# A nanobody against molybdenum cofactor guanylyltransferase

The surface this nanobody covers on molybdenum cofactor guanylyltransferase from Oceanospirillaceae combines short stretches of helix with nearby loops. Much of it is nonpolar, with aspartates set among the greasy side chains. All the structures and binding effects described here come from computer prediction, and none from laboratory measurement.

Target sequence: MKLDALILAGGEGRRMGGSDKGLLSLAGRPMIDHLGTRLRDCTEHVWISCREDQAADYTAVADGLLLDEGDSLGPLSGISRALQELSCSHLLITPCDTPLVSLASFRQMIAHSQAAPDQIVVVHDGDYLQTLHLIVPVAKAASLNLFRTTGRRAVRGWLEQEGYVECRCDDPVEFMNINTLDALAAAQALLEGADS

Starting nanobody: QVQLVESGGGLVQAGGSLRLSCAASGIRSGLLVAAWYRQDPGKQRALVARISYDGSTDYDDSVKGRFTISRDNAKNTVHLQMNSLKPEDTAVYYCNAEPLTSGRDYWGQGTQVTVSS

Structure prediction before any mutation:
Amino acid sequence: MKLDALILAGGEGRRMGGSDKGLLSLAGRPMIDHLGTRLRDCTEHVWISCREDQAADYTAVADGLLLDEGDSLGPLSGISRALQELSCSHLLITPCDTPLVSLASFRQMIAHSQAAPDQIVVVHDGDYLQTLHLIVPVAKAASLNLFRTTGRRAVRGWLEQEGYVECRCDDPVEFMNINTLDALAAAQALLEGADS
Amino acid sequence: QVQLVESGGGLVQAGGSLRLSCAASGIRSGLLVAAWYRQDPGKQRALVARISYDGSTDYDDSVKGRFTISRDNAKNTVHLQMNSLKPEDTAVYYCNAEPLTSGRDYWGQGTQVTVSS
């Protein structure tokens, strides 16, 4: 298995207070850098899917960038592009707004994919299915392209069609989305509490 | 699944105090944000006090210095200490909370606070 990582950083939903979420400081480092560091420990190459106007900001975090072509209509666009363009056998996908996902959880996802290499692996955090935390075999590229031709854009819809294996990660706090200043402050407090 | 249950409302004379409590059940991750809202007849619910996970607070101007919101993360409970109560504080008070991981908020059933002159 040759595994690359894709961090989803583009699109309109990746801004907070007029700033890119991935660049917001968390514990003295950009939020996206927390993920990039952990993913370098368990994948071959780390890619970021982003808009062209973000490219200069993300170059130092990733081995390469996949640039959106403007009117991206959800996360399936970036995923489809990566599955077509990259030379890996499997792609680990995570959004940039979940900086607390642990290396242990990424390694659990990888172990599930290794045990079922033809299946999509999706995280269940103990409370919810995390449809943007997945490992996808590159062989699924054609299925995703076909799904997208129907005009459908929801990741869950594609997962229901294709089937998947659940990776149970027993710490739902790791998958907390940083969508507000409250959430950013909570993430900071959780990191400081873990050092206690 | 997630349920919020308020307690501590009732009838009190002006100048008196009440302590409202909100117990959250069905939450494994803790609360991101918790708040108390009030509702007057025929009006929309209005924010009274709000507390985030890190303990930072925000208050409506009409209650600053009189009301204090607090939370106990170990018990998943939220409290509103209401001091120096005035007849205009009379309303139904609702607990509102968002778990860390759900991406949505939940509401309690409401508790009546009545302040007599």

Residues are numbered sequentially along each chain, not by an antibody scheme. In the starting design, CDR1 places Arg28 in a salt bridge with target Asp127, Leu32 against target Asp182 and Ala183, and Val33 against Asp182. In CDR2, Arg50 also pairs with Asp182, while Tyr53 lies on the same target helix. CDR3 contributes Leu100, Thr101 and Ser102. Each variant edits the running best, initially this design, and is compared with it.

## CDR3 and the surface around target Pro172

What happens with Tyr53→Thr, Thr101→Trp and Ser102→Tyr together?

The modelled interface deteriorates sharply, and no reliable binding pose emerges. Tyr53 covers target Ala186, Ala189 and Leu190, more than a threonine is likely to span. Thr101 and Ser102 rest on target Pro172 and Tyr128, where large rings may crowd each other. The effects cannot be separated, and the starting design stays.

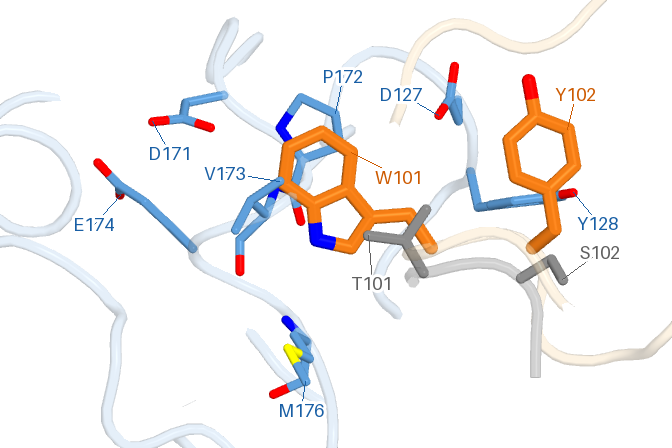
Thr101→Trp and Ser102→Tyr, laid onto the earlier pose near target Tyr128 and Pro172, with old side chains gray, new ones orange and target residues blue. In every panel, a dashed line is a polar contact in that particular model; only those that persist from model to model count as bonds in the text.

How does the combination of Leu100→Met, Thr101→Leu and Ser102→His fare?

It improves the modelled interface and becomes the running best. Leu100 touches target Met176, whereas Met100 also reaches Val173 and Leu190. Leu101 keeps the threonine's contact with target Pro172 and adds Asp125, Phe175 and Met176. His102 still rests on target Tyr128 and now hydrogen-bonds to Asp125. Fuller nonpolar coverage and the new polar bond plausibly both help, though no single edit can be credited.

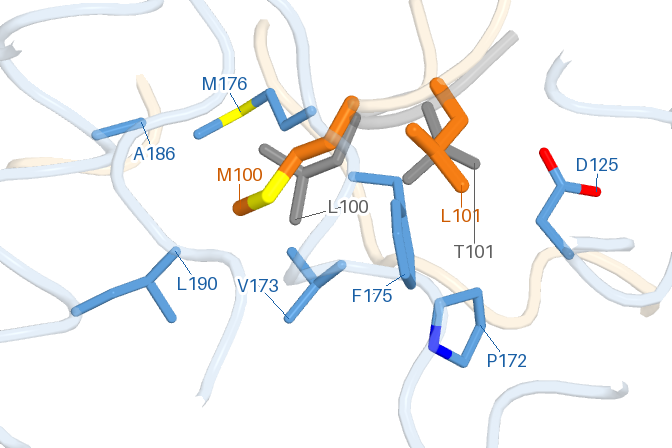
Thr101→Leu and Leu100→Met among target Pro172, Val173, Phe175, Met176 and Leu190.

## The target's Asp182 helix and its neighbors

What do Ser29→Pro and Leu32→Ile do in CDR1?

They cause a large deterioration in the modelled interface, leaving the nanobody's placement uncertain. In the running best, Ser29 only grazes target Val173, while Leu32 sits against target Asp182 and Ala183. Proline restricts the backbone and isoleucine branches close to it, so either could disturb the loop.

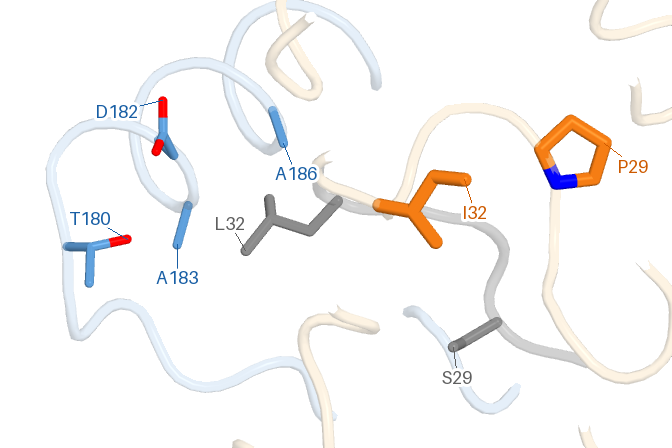
Leu32→Ile and Ser29→Pro, laid onto the earlier pose, with target Asp182 and Ala183.

What follows from Tyr53→Leu with Met100→Val?

The modelled interface deteriorates greatly. Leu53 holds target Ala186 but gives up Ala189 and Leu190, and Val100 holds target Met176 but gives up Val173 and Leu190. Binder Leu32 also loses Asp182, and Leu101 loses Met176, although Arg28 gains contact with target Gly126. Both replacements are hydrophobic but shorter, which suggests that reach matters on this patch.

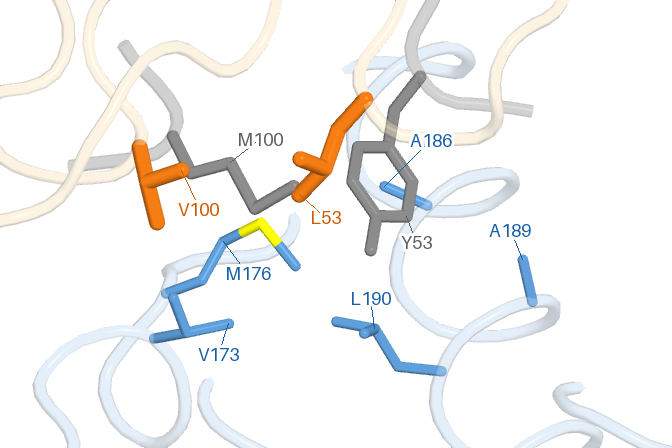
Met100→Val and Tyr53→Leu beside target Val173, Met176, Ala186, Ala189 and Leu190.

What does Leu32→Ile do on its own?

Here the modelled interface deteriorates severely, with no dependable pose. This edit is therefore enough to account for the result with Ser29→Pro, and the proline's own effect stays unknown. Leucine and isoleucine differ only in where they branch, so the fit against target Asp182 and Ala183 appears sensitive to shape.

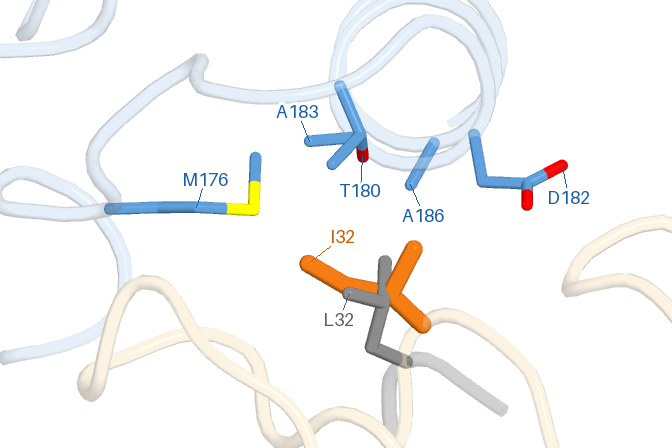
Leu32→Ile near target Thr180, Asp182 and Ala183.

And the same exchange in CDR3, Leu101→Ile?

The modelled interface is essentially unchanged, and the running best keeps its leucine. Ile101 retains target Pro172 and Phe175 while letting go of Asp125 and Met176. The retained nonpolar contacts may be the ones that matter most at this position.

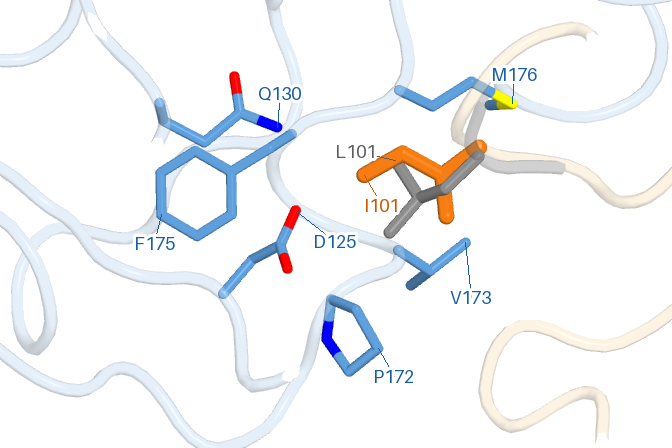
Leu101→Ile with target Asp125, Pro172, Phe175 and Met176.

Where does pairing Arg28→Val with Tyr53→Ser lead?

To a steep deterioration of the modelled interface, without a trustworthy pose. In the current running best, Arg28 merely brushes target Pro172, so its contacts say little about the loss, though valine does remove a positive charge near an acidic loop. Serine gives up the ring that covers target Ala186, Ala189 and Leu190. Either edit could be responsible.

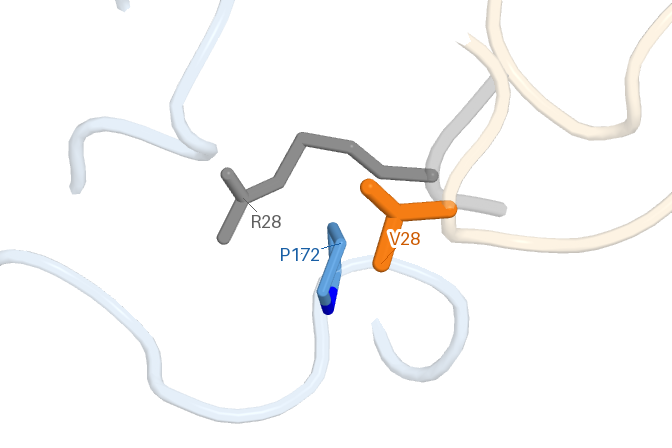
Arg28→Val, laid onto the earlier pose, near target Pro172.

## The rim at target Ala189 and Val173

What comes of Asp54→Pro in CDR2?

The modelled interface improves, and the proline is carried forward. Asp54 lies against target Ala185, whereas Pro54 lies against Ala189. An alanine-rich helix face offers a carboxylate little to pair with, so a compact nonpolar ring probably suits it better. Proline may also steady the loop next to binder Tyr53.

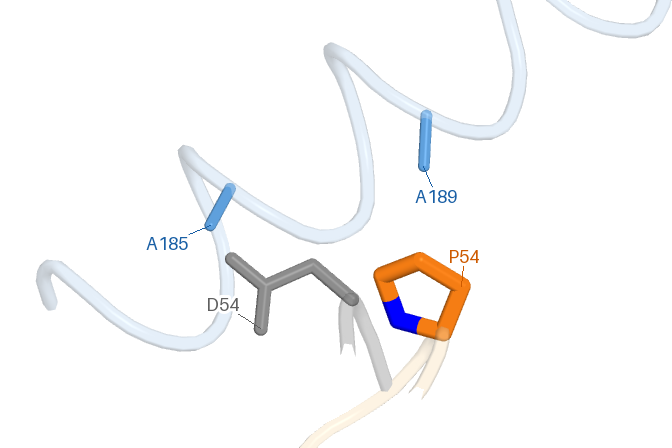
Asp54→Pro beside target Ala185 and Ala189.

How does CDR1 respond to Ile27→Phe with Ser29→Thr?

This pair improves the modelled interface, and both edits join the running best. Where Ser29 scarcely meets target Val173, Thr29 settles against both Pro172 and Val173, perhaps through its extra methyl group. Position 27 makes no lasting target contact with either side chain, so any contribution is presumably indirect. Elsewhere, Arg28 comes to rest on target Asp127, Pro54 adds Ala185, and Met100 regains a contact with Leu190 that had lapsed. The gain cannot be divided between the edits.

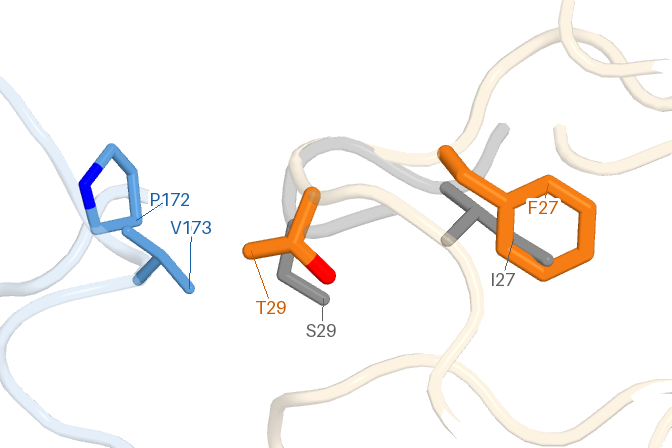
Ser29→Thr and Ile27→Phe, with target Pro172 and Val173.

## From the target's helix to its Asp127 loop

What is the effect of Leu32→Pro?

A major deterioration of the modelled interface follows, and the prediction finds no convincing pose. Proline lacks the projecting side chain that leucine sets against target Asp182 and Ala183, and it removes a backbone hydrogen-bond donor. Lost fit and a distorted CDR1 are both possible explanations.

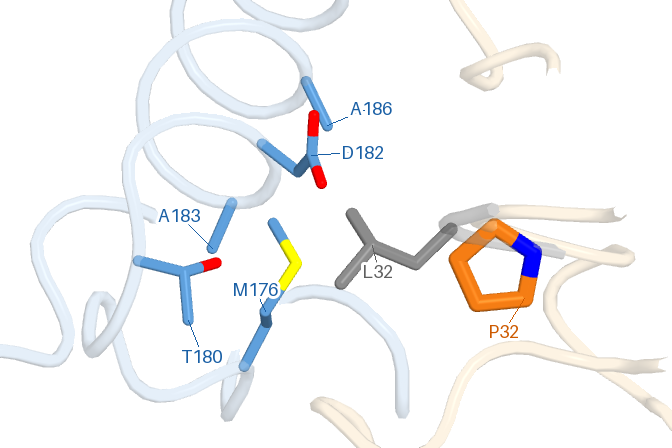
Leu32→Pro, laid onto the earlier pose, near target Asp182 and Ala183.

What about Tyr53→Asp, Leu101→Val and Arg104→Ser?

Together they make the modelled interface deteriorate drastically, with no credible placement on the target. Aspartate would put a charge where Tyr53 covers nonpolar target Ala186, Ala189 and Leu190. Valine shortens the side chain that meets target Asp125, Pro172, Phe175 and Met176. Arg104 has no persistent target contact, but removing it makes the binder more negative opposite an acidic surface. The share of each edit is unknown.

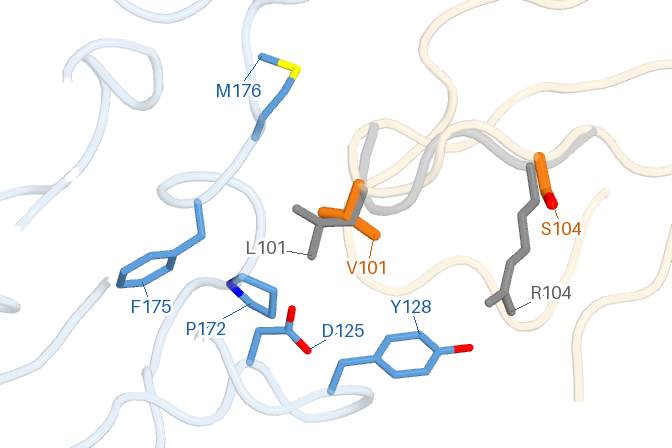
Leu101→Val and Arg104→Ser, laid onto the earlier pose, with target Pro172, Phe175 and Met176.

How do Arg28→Lys, Tyr53→Phe and His102→Gly turn out?

The modelled interface deteriorates by a wide margin. Arg28 now has a salt bridge with target Asp127 and a hydrogen bond to the Gly126 backbone; Lys28 keeps the charge yet only leans on Gly126. Gly102 forfeits the histidine's hold on target Asp125 and Tyr128. Met100 also loses target Leu190, and Leu101 loses Phe175. Phe53 preserves the tyrosine's helix contacts, so suspicion falls mainly on the other edits, without proof.

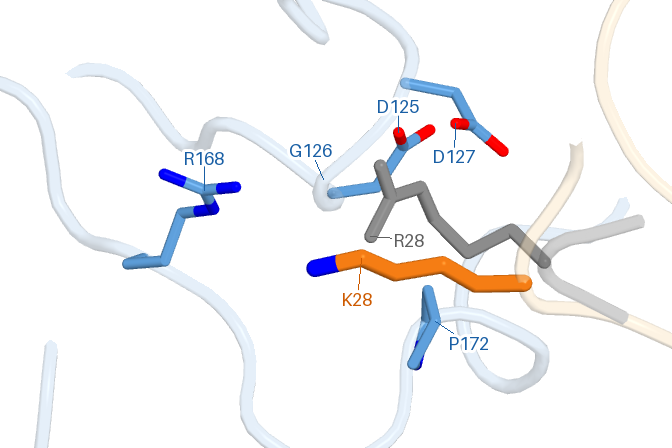
Arg28→Lys beside target Asp125, Gly126 and Asp127.

What does the single edit Arg28→Tyr bring?

It brings a pronounced deterioration of the modelled interface. Tyr28 touches target Asp127, but both the salt bridge and the hydrogen bond to Gly126 disappear. Binder Ser52 gains a hydrogen bond to target Asp182, while Pro54, Met100 and Leu101 lose Ala185, Leu190 and Phe175, respectively. Arginine's charged, hydrogen-bonding tip seems to help seat the whole nanobody.

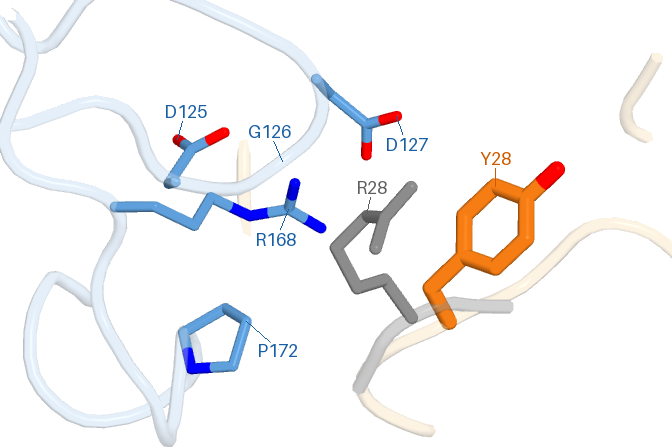
Arg28→Tyr with target Gly126, Asp127 and Arg168.

## Around target Asp182 and Tyr128

How does Leu32→Tyr affect the design?

The modelled interface deteriorates heavily. Tyr32 makes no stable target contact in place of leucine's with Asp182 and Ala183. Binder Leu31 now meets target Val173 and Leu190, and Met100 meets Asp182, but Arg28 loses its hold on Gly126 and Thr29 loses Pro172. The pattern suggests that CDR1 rearranges because the ring does not fit.

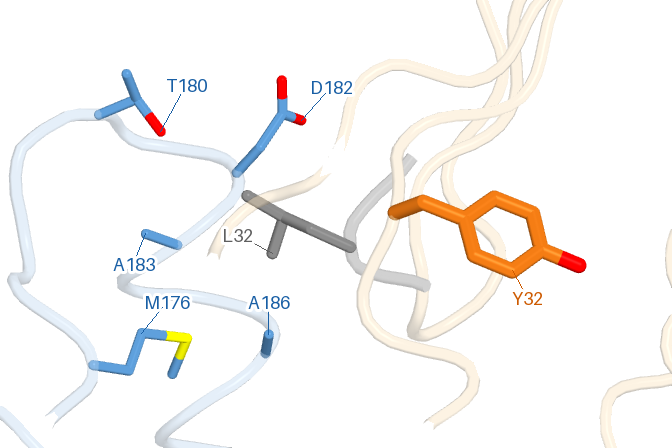
Leu32→Tyr near target Met176, Asp182 and Ala183.

What happens next door with Val33→Gln?

This edit makes the modelled interface deteriorate substantially. Val33 sits against target Asp182, whereas Gln33 hardly reaches it, despite being longer and able to donate hydrogen bonds. The small contact change does not fully explain so large a loss. Valine may also support the binder's local structure.

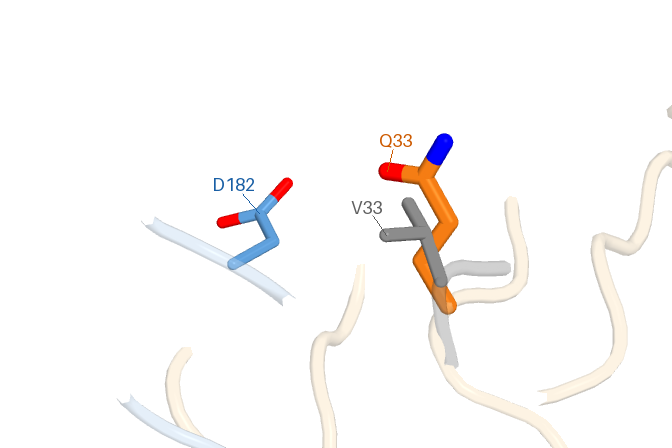
Val33→Gln beside target Asp182.

What does Leu32→Phe give?

The result is a strong deterioration of the modelled interface. Like tyrosine, Phe32 fails to stay in touch with the target. Leu31 gains target Val173, and Met100 trades Val173 for Asp182 and Ala186. Thr29 loses target Pro172, and Tyr53 loses Ala189. Since phenylalanine has no hydroxyl, the aromatic bulk common to both replacements is the likelier problem.

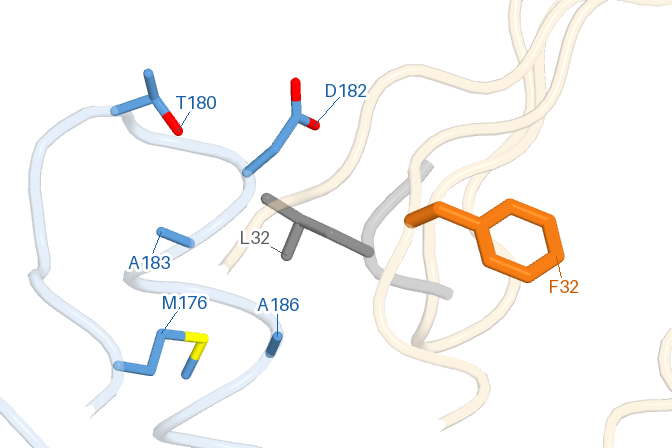
Leu32→Phe near target Asp182, Ala183 and Ala186.

How does the design take Val33→Met, Tyr53→Ile and His102→Gln?

Its modelled interface deteriorates dramatically, and the pose becomes unreliable. Methionine lengthens the side chain beside target Asp182. Isoleucine removes the flat ring from target Ala186, Ala189 and Leu190. Glutamine could in principle hydrogen-bond to target Asp125, but has no ring to set against Tyr128. Any of these might contribute.

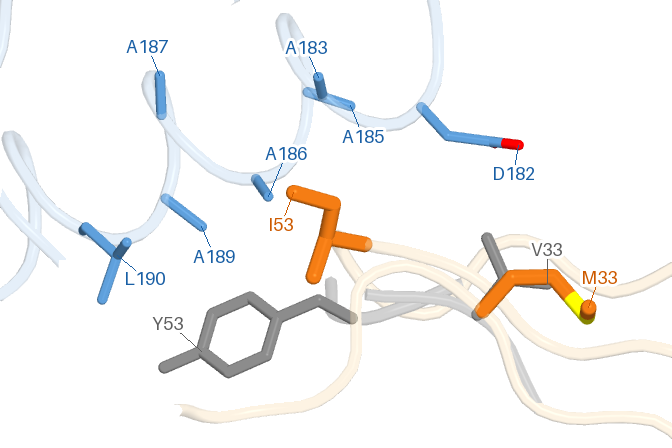
Tyr53→Ile and Val33→Met, laid onto the earlier pose, along target Asp182, Ala186, Ala189 and Leu190.

What results from His102→Trp alone?

The modelled interface deteriorates a great deal, and no pose can be assigned with confidence. His102 combines a hydrogen bond to target Asp125 with contact against Tyr128. Tryptophan also has an aromatic ring system and an NH donor, but its size and geometry may prevent it from doing both jobs.

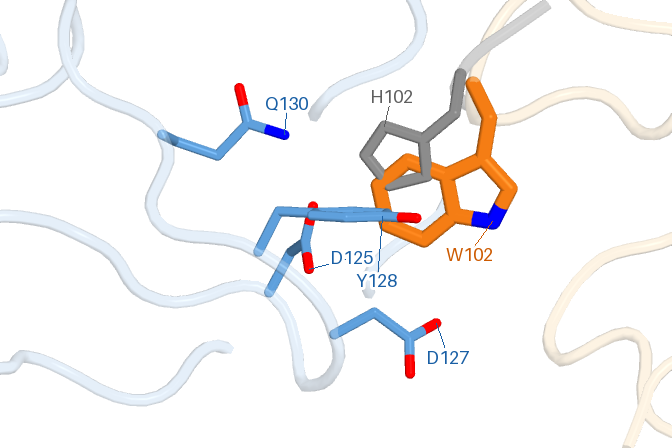
His102→Trp near target Asp125, Asp127, Tyr128 and Gln130.

## The whole interface

The best design overall carries Ile27→Phe, Ser29→Thr, Asp54→Pro, Leu100→Met, Thr101→Leu and Ser102→His. Its modelled interface is confidently predicted and greatly improved over the start, although real binding remains untested.

Final nanobody: QVQLVESGGGLVQAGGSLRLSCAASGFRTGLLVAAWYRQDPGKQRALVARISYPGSTDYDDSVKGRFTISRDNAKNTVHLQMNSLKPEDTAVYYCNAEPMLHGRDYWGQGTQVTVSS

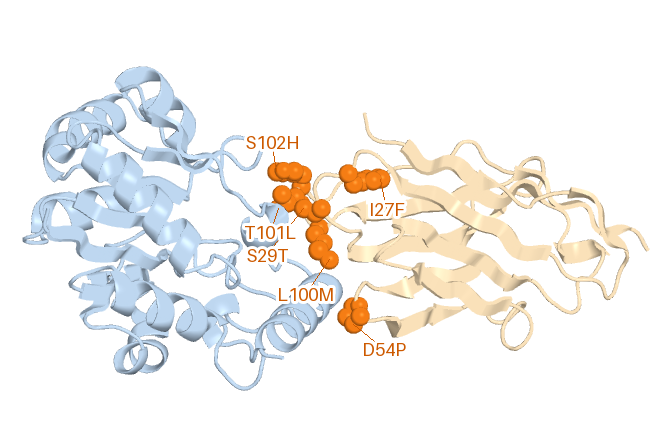
The whole final complex, with the target pale blue, the binder pale orange and side chains that differ from the start shown as orange spheres.

The predictions favor nonpolar side chains with enough reach across target Pro172, Val173, Phe175, Met176 and Leu190. Binder Met100 and Leu101 supply this, with Thr29 at the edge, and isoleucine serves about equally well at 101. Along the target's alanine-rich helix, they favor Pro54 over aspartate and appear to favor an aromatic ring at 53, though that position is never edited alone.

Around the target's aspartates, the favored arrangement has Arg28 gripping Gly126 and Asp127, His102 bridging Asp125 and Tyr128, and Arg50, which no variant alters, pairing with Asp182. Leu32 and Val33 complete the fit beside Asp182.

The clearest edits to avoid, by these predictions, are isoleucine, proline, tyrosine or phenylalanine at 32, tyrosine at 28, glutamine at 33 and tryptophan at 102. Shortening positions 53 and 100 together is also disfavored.